Shaping a minibinder against a transglycosylase SLT domain

The surface in question lies mostly toward the C-terminal end of a transglycosylase SLT domain-containing protein from Halomonadaceae, where helices and loops present a mixture of nonpolar and charged side chains. The binder is a helical miniprotein of 71 residues. All structures and binding effects here are model predictions, and experiments might show otherwise.

Target sequence: MPTSLTQTLEAVVEAPRSAEAIWAARQWVTRMEPRLARFIGDADLRRRLLERVYHEAALAGLPPALVMAVIQVESAFEAEAVSHAGARGLMQVMPFWVDELGRAQDDLLDPWLNLRYGCTILAHYLDAEHGDVTRALVRYNGSHGETWYPERVMRAWLGRWHIPGPDNLPRDTAQR

Starting binder: DEDIDEAIEFLASVLRMLKTGDGLSDSNKKNFRKLFRDELKKVKKESKGNPAVEKELKKLEKAFDEVEKEQ

Folding the sequences together gives this model.
């Protein structure tokens, strides 16, 4: 386990949100909320999850739509999902991440902790792969050169969660 | 149908990413093109007999072919 990941999890500090950031989150949540309805019937739960995903993705420097796509593919938004290999929760985080960080009390079925771990891990791989989303997703899932996992995530990302173009966000257009 | 609408949005999004994606890695471009072709084939099969969808798919396919020629 890289020391930088441990430091990132411990040093991630909730920054005060600017009015621009609050407004951007609200616009995104409003746009995404109906798209989440096929997975979560409770409107309040949909809104709370979307707000948290937006926040955790922003802290990790990830597109929130990409994080939504990973959650869809990993768990279909089932916060208590556990795979045969023991991967847990919304982003299917393996328990060894908790043990290696010395944080034995962290519950990966807590959806907010799960999002923090999953976003931190994904961001680490994205940085290690110099922004290559396909290669980062291969490492995240452990697929060893197979493309099924990145293909599923990118299909969900670009077919359901991505909002192209300006949508009243106050920031610069991403690198083209 | 919601599934067809999602598929059309996916195809359009892939095209936008390919057109505006200066700095996309070769791996990302290859994956986007494969995803486009696979989804287009699936939607054509599922939308057989729906002229409005078939017309939209022809427009998307033409635009994709043009993007491929430029790259």
């Amino acid at each position: 386990m890289p020391t930088s990941l441990t430091q990132t999890l411990e040093a991630v500090v909730e920054a005060p949100r600017s009015a621009e950031a609050i407004w951007a989150a609200r616009q995104w949540v409003t746009r995404m909320e109906p798209r989440l309805a096929r997975f979560i019937g409770d409107a309040d739960l949909r809104r709370r999850l979307l707000e948290r995903v937006y926040h955790e993705a922003a802290l990790a420097g990830l597109p929130p739509a990409l994080v939504m796509a990973v959650i869809q593919v990993e768990s279909a938004f089932e916060a208590e999902a556990v795979s045969h290999a023991g991967a847990r929760g919304l982003m299917q985080v393996m328990p060894f991440w908790v043990d290696e960080l010395g944080r034995a009390q962290d519950d990966l079925l807590d959806p907010w902790l799960n999002l923090r771990y999953g976003c931190t891990i994904l961001a680490h791989y994205l940085d290690a792969e110099h922004g290559d989303v396909t290669r980062a997703l291969v490492r995240y899932n452990g697929s060893h050169g197979e493309t099924w996992y990145p293909e599923r995530v990118m299909r969900a990302w670009l077919g359901r969660w991505h909002i192209p173009g300006p949508d009243n966000l106050p920031r610069d257009t991403a690198q083209r | 149908d919601e599934d067809i609408d999602e598929a059309i949005e996916f195809l359009a999004s892939v095209l936008r990413m390919l057109k505006t994606g200066d700095g996309l890695s070769d791996s990302n471009k290859k994956n986007f093109r494969k995803l486009f072709r696979d989804e287009l084939k699936k939607v054509k099969k599922e939308s057989k007999g729906n002229p409005a969808v078939e017309k939209e798919l022809k427009k998307l396919e033409k635009a994709f072919d043009e993007v491929e020629k430029e790259q």

The starting design has no reliably modelled position on the target, and it serves as the first running best.

The first candidate changes Leu35 to Arg in the binder's second helix, and its predicted affinity is lower than that of the running best. Neither version settles on the target, so contacts cannot explain the difference. The edit is dropped.

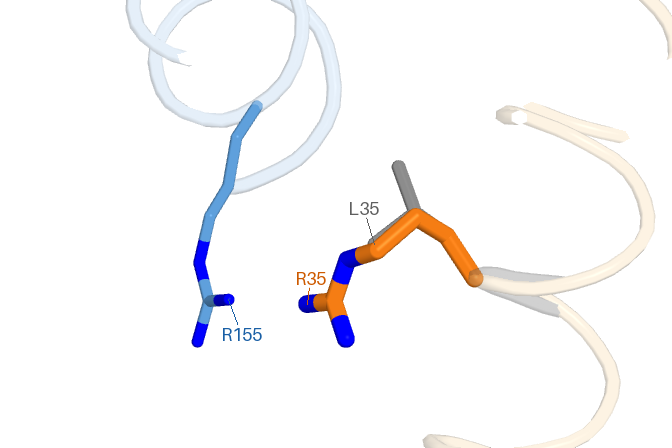
Leu35 to Arg is shown with target Arg155, with the old side chain gray, the new one orange and the target blue. Each close-up shows one of several predicted models, with close polar atoms joined by dashes; the description keeps to bonds found in a majority of the models.

With Glu6 to Ile, in the first helix, tighter binding is expected. The binder now takes up a defined position, with Ile6 resting against target Gly159. Glycine leaves its backbone exposed, and a branched hydrocarbon plausibly covers it at less cost than a carboxylate that must shed water. This candidate becomes the running best.

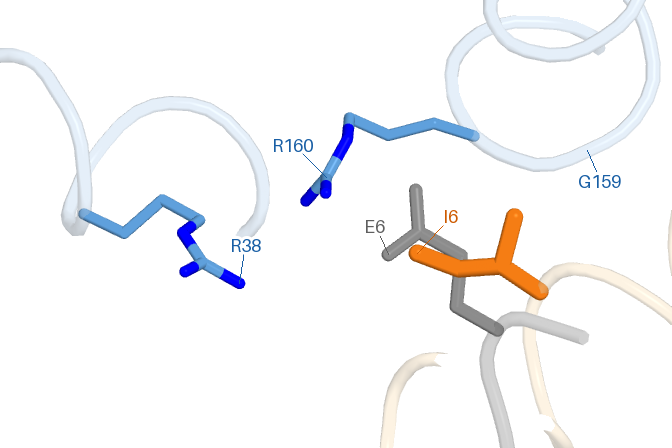
Glu6 to Ile is shown with target Arg38, Gly159 and Arg160.

For Glu9 to Asn, Phe10 to Val and Met17 to Leu, all in the first helix, predicted binding is much higher. Asn9 keeps its predecessor's contact with target Gly159 and adds a hydrogen bond to that residue's backbone. Val10 touches target Arg155, where Phe10 also reached Leu158, and Leu17 touches target Leu158, where Met17 also reached Trp157.

The binder shifts: its Asp3 backbone hydrogen-bonds to target Arg155, Ile6 gains target Arg155 and Arg160, and Leu35 leaves target Glu151. More compact side chains may let the helix seat better, though no single edit can take the credit. All three are carried forward.

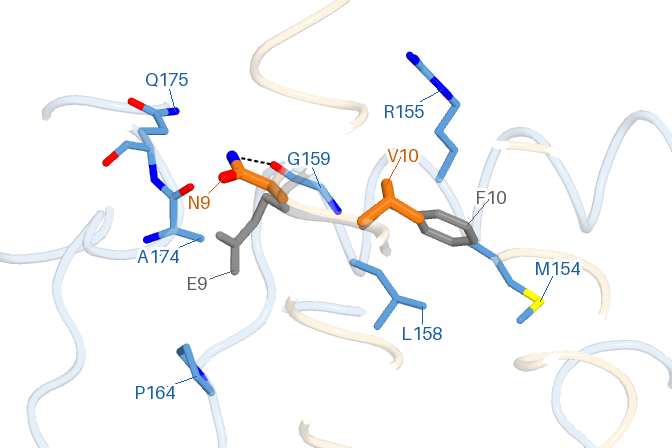
Phe10 to Val and Glu9 to Asn are shown with target residues including Arg155, Leu158 and Gly159.

Asp3 to Glu, early in the first helix, is predicted to give far weaker binding than the running best. A backbone hydrogen bond to target Arg155 gives way to a salt bridge with it, but the binder moves and Ile6 loses target Arg155 and Arg160. The new ion pair apparently does not pay for the rearrangement, and the edit is set aside.

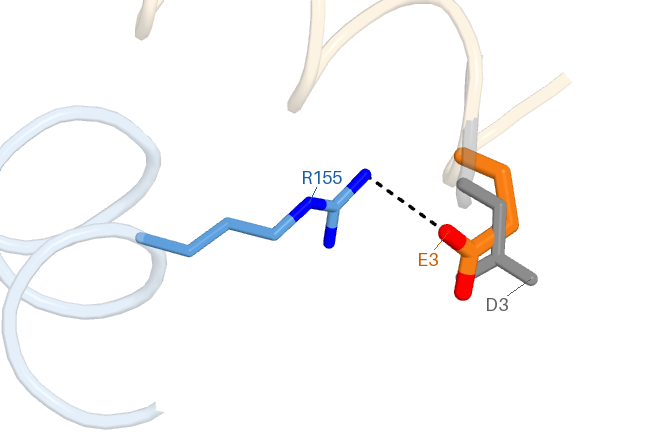
Asp3 to Glu is shown with target Arg155.

Applied to the running best, Asp3 to Glu together with Lys55 to Ala, in the third helix, is predicted to disfavor binding. Glu3 again pairs with target Arg155 and the binder again shifts, although Ile6 keeps its contacts. Position 55 has no lasting contact with the target, so why the penalty is milder is unclear. Neither edit is kept.

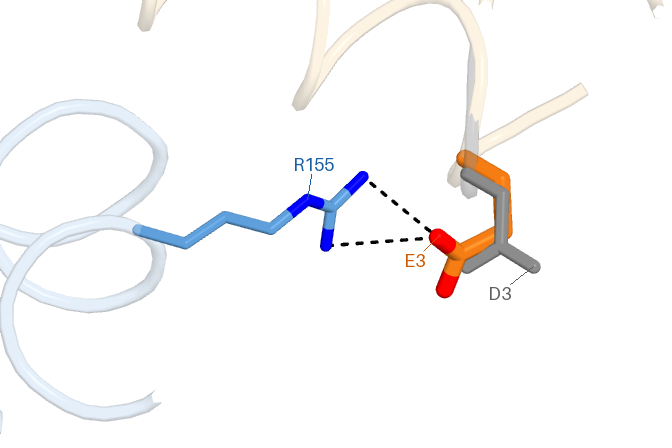
Asp3 to Glu is shown beside target Arg155.

The candidate with Val14 to Ala in the first helix and Ala63 to Glu in the third has lower predicted affinity. Position 14 only grazes target Leu158 in either form, and position 63 stays off the interface. Yet the binder shifts, losing the Asp3 hydrogen bond and the hold of Ile6 on target Arg155 and Arg160. Altered packing among its own helices may be responsible. Both edits are dropped.

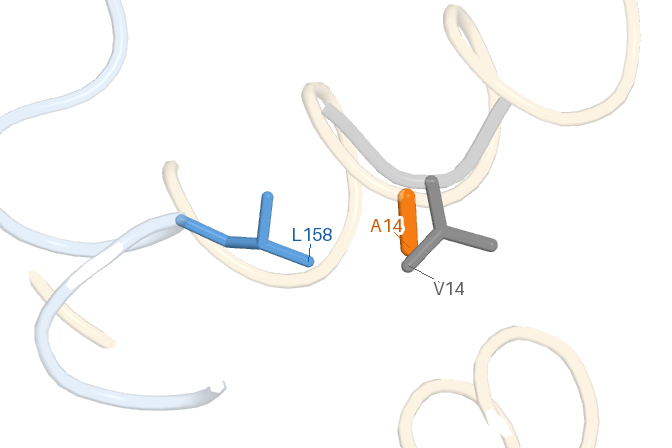
Val14 to Ala is shown with target Leu158.

With Ile4 to Leu, in the first helix, the candidate is expected to show much weaker binding. Neither isomer makes steady contact with the target, but the binder moves: Asp3 loses its bond to target Arg155, Ile6 leaves target Arg160, and Phe32 leaves target Trp157. The branching of this side chain may help align the binder's helices, and Ile4 stays.

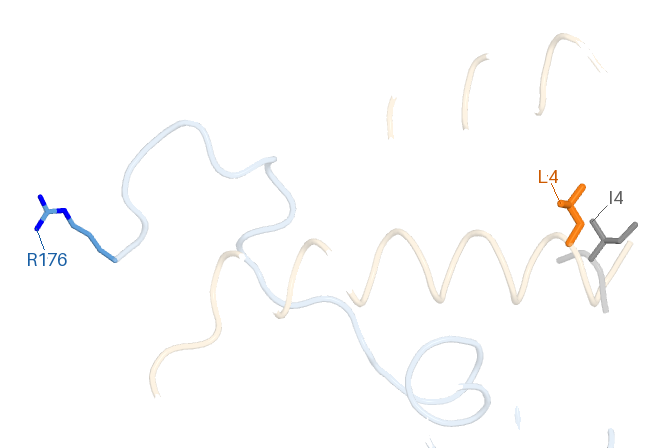
Ile4 to Leu is shown with target Arg176.

For Glu2 to Gln in the first helix and Lys34 to Arg in the second, computed binding is far lower. Glu2 forms salt bridges with target Arg38 and Arg160, and Lys34 pairs with target Glu151, whereas the candidate finds no dependable placement. Arginine preserves a charge and glutamine removes one, making position 2 the likelier cause, though the pair cannot prove it. Neither is retained.

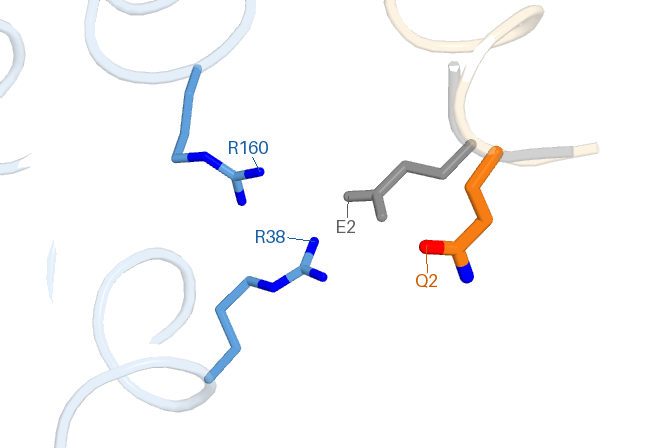
Glu2 to Gln is shown with target Arg38 and Arg160.

Glu2 to Asp alone is predicted to weaken binding. The charge remains, but Asp2 holds neither Arg38 nor Arg160 of the target, and as the binder shifts, Phe32 loses target Leu158. A side chain one methylene shorter seems unable to reach the arginines, so Glu2 stays.

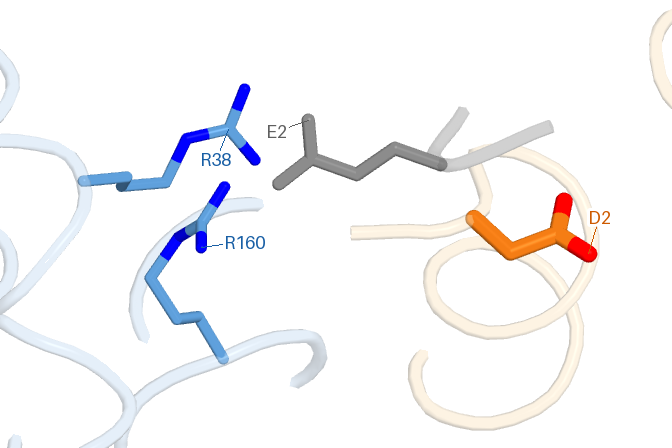
Glu2 to Asp is shown with target Arg38 and Arg160.

Applied together, Ala7 to Ser in the first helix and Ser27 to Ala and Leu35 to Gln in the second strongly disfavor binding in the model. The binder lies differently on the target. Ser7 hydrogen-bonds to target Arg135, where Ala7 brushed Arg155. Ala27 lacks the hydroxyl that bonded to target Asp132, and Gln35 trades nonpolar contact with target Met154 for a hydrogen bond to target Thr134. The new polar contacts seem poor substitutes for the old fit, and the set is discarded.

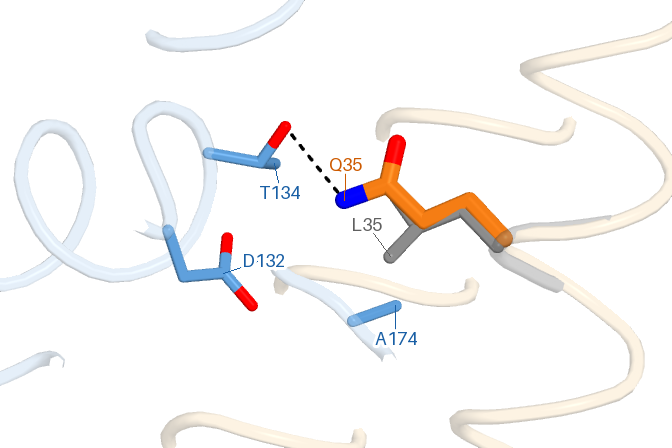
Leu35 to Gln is shown with target Asp132, Thr134 and Ala174.

The candidate carrying Val10 to Lys and Ser13 to Asp in the first helix, plus Phe32 to Tyr in the second, has far lower predicted affinity. No reliable complex emerges. In the running best, Val10 lies against target Arg155, Ser13 bonds to the backbone of target Leu158, and Phe32 nestles among target Met154, Trp157 and Leu158. Lysine could be repelled, aspartate cannot donate a side-chain hydrogen bond, and tyrosine brings a hydroxyl into nonpolar surroundings. Any of these might be responsible, and none is kept.

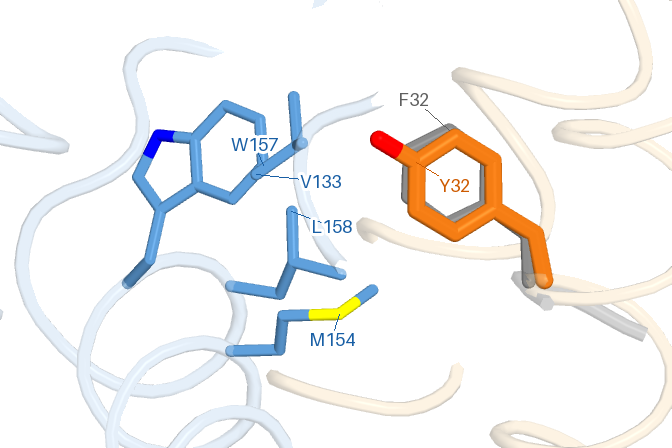
Phe32 to Tyr is shown with target Val133, Met154, Trp157 and Leu158.

With Val53 to Ala, in the third helix, much weaker binding is expected. Val53 has no steady target contact, yet the candidate loses its defined placement. The interface offers no explanation, although the smaller side chain might loosen the binder's fold. Val53 stays.

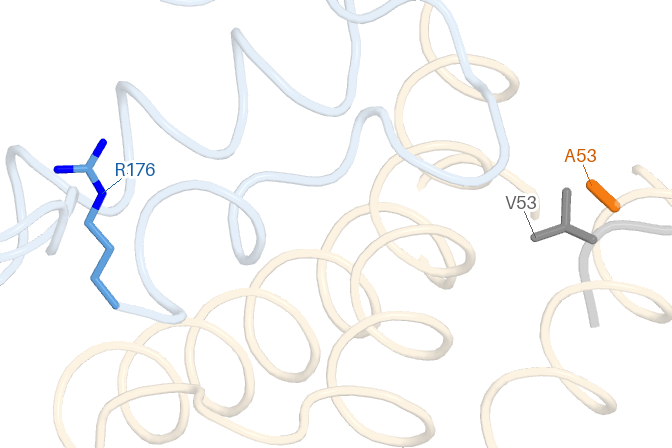
Val53 to Ala is shown with target Arg176.

For Ser13 to Trp in the first helix and Glu39 to Lys in the second, predicted binding falls sharply. The candidate has no trustworthy position on the target. Tryptophan probably crowds the spot where Ser13 meets target Leu158, while lysine replaces a salt bridge to target Arg155 with a like charge. Their effects cannot be separated, and both are dropped.

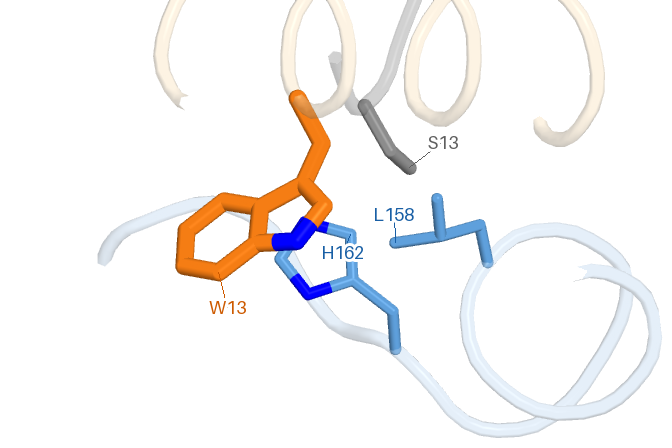
Ser13 to Trp is shown with target Leu158 and His162.

Arg16 to Asp in the first helix, with Lys42 to Arg in the second, is predicted to strengthen binding. Asp16 keeps the contact with target Pro164 and adds a hydrogen bond to target His162, which Ser13 now touches too. Arg42, like the lysine, sits near the positive charge of target Arg155. The Asp3 hydrogen bond disappears, and target Glu151 loses both its salt bridge to Lys34 and its like-charged neighbor, binder Asp38. The histidine contact is a plausible source of the gain, though it is not tested alone. This candidate becomes the running best.

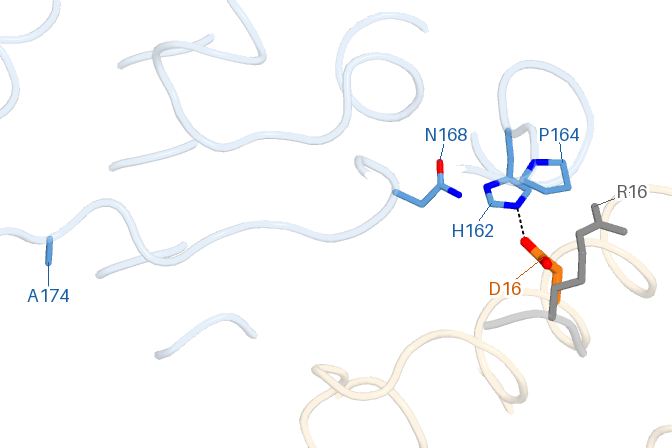
Arg16 to Asp is shown with target His162, Pro164, Asn168 and Ala174.

Applied to this running best, Glu2 to Lys in the first helix, with Asn28 to Gln and Glu39 to Met in the second, is predicted to disfavor binding heavily. No dependable complex remains. The edits reverse the charge facing target Arg38 and Arg160, lengthen the amide that bonds to the backbone of target Gly131 and Val133, and remove the acid paired with target Arg155. Each could contribute, and all are discarded.

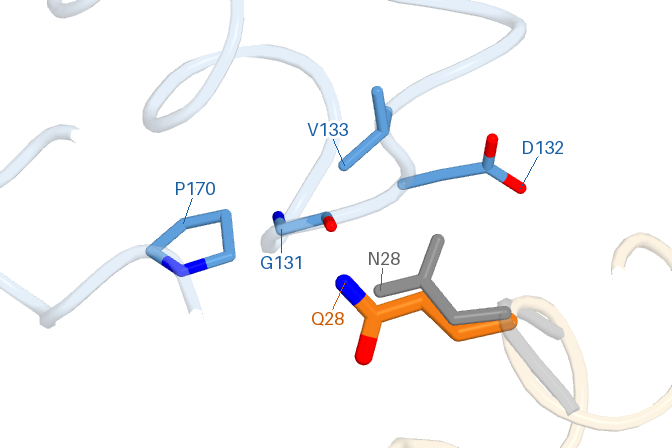
Asn28 to Gln is shown with target Gly131, Asp132, Val133 and Pro170.

The candidate with Asp3 to Glu in the first helix, Asp38 to Lys in the second and Gln71 to Asn at the tail has predicted affinity similar to the running best. None of the original residues has a steady target contact here. Glu3 now pairs with target Arg155, Lys38 pairs with target Glu151, and Glu39 lies closer against target Arg155, while Asn71 stays free. Exposed salt bridges may gain little over solvation by water. The running best stands.

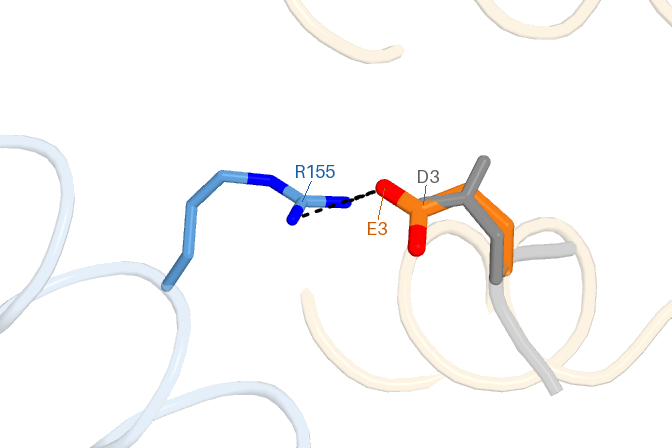
Asp3 to Glu is shown near target Arg155.

The best design overall carries Glu6 to Ile, Glu9 to Asn, Phe10 to Val, Arg16 to Asp, Met17 to Leu and Lys42 to Arg. It has a confidently modelled interface and far stronger predicted binding than the start.

Final binder: DEDIDIAINVLASVLDLLKTGDGLSDSNKKNFRKLFRDELKRVKKESKGNPAVEKELKKLEKAFDEVEKEQ

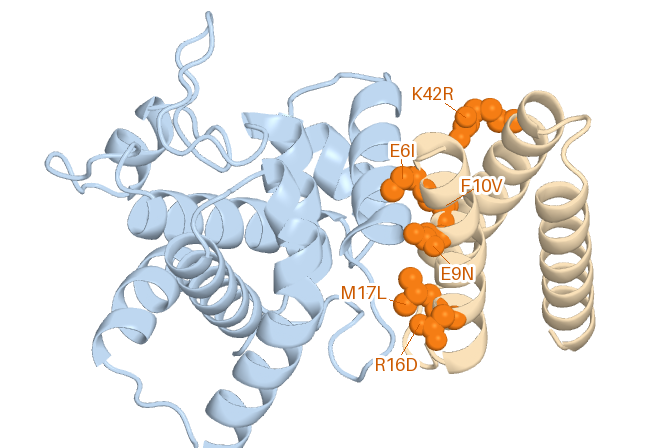
The final complex is shown with the target pale blue, the binder pale orange and side chains that differ from the start as orange spheres.

The predictions favor a nonpolar center: binder Ile6 on target Gly159 and Arg160, Val10 on Arg155 and Leu158, Phe32 on Met154, Trp157 and Leu158, and Leu35 on Met154, with binder Leu17 and Leu24 extending it to target Leu169. Around it they favor short polar side chains: binder Asn9 and Ser13 bonding to the target backbone at Gly159 and Leu158, Asp16 meeting target His162, and Ser27, Asn28 and Asn31 engaging the target stretch from Gly131 to Thr134. The target's arginines call for acids, with the full reach of glutamate at binder position 2 for Arg38 and Arg160, and binder Glu39 for Arg155. Many of these preferences rest on modelled contacts and grouped edits.

The predictions argue against removing those acids, placing bulk or charge at binder position 13, making the center polar, or adding peripheral salt bridges for their own sake. They also favor leaving binder Ile4 and Val53 intact, since even conservative edits away from the contact surface can unsettle the modelled fit.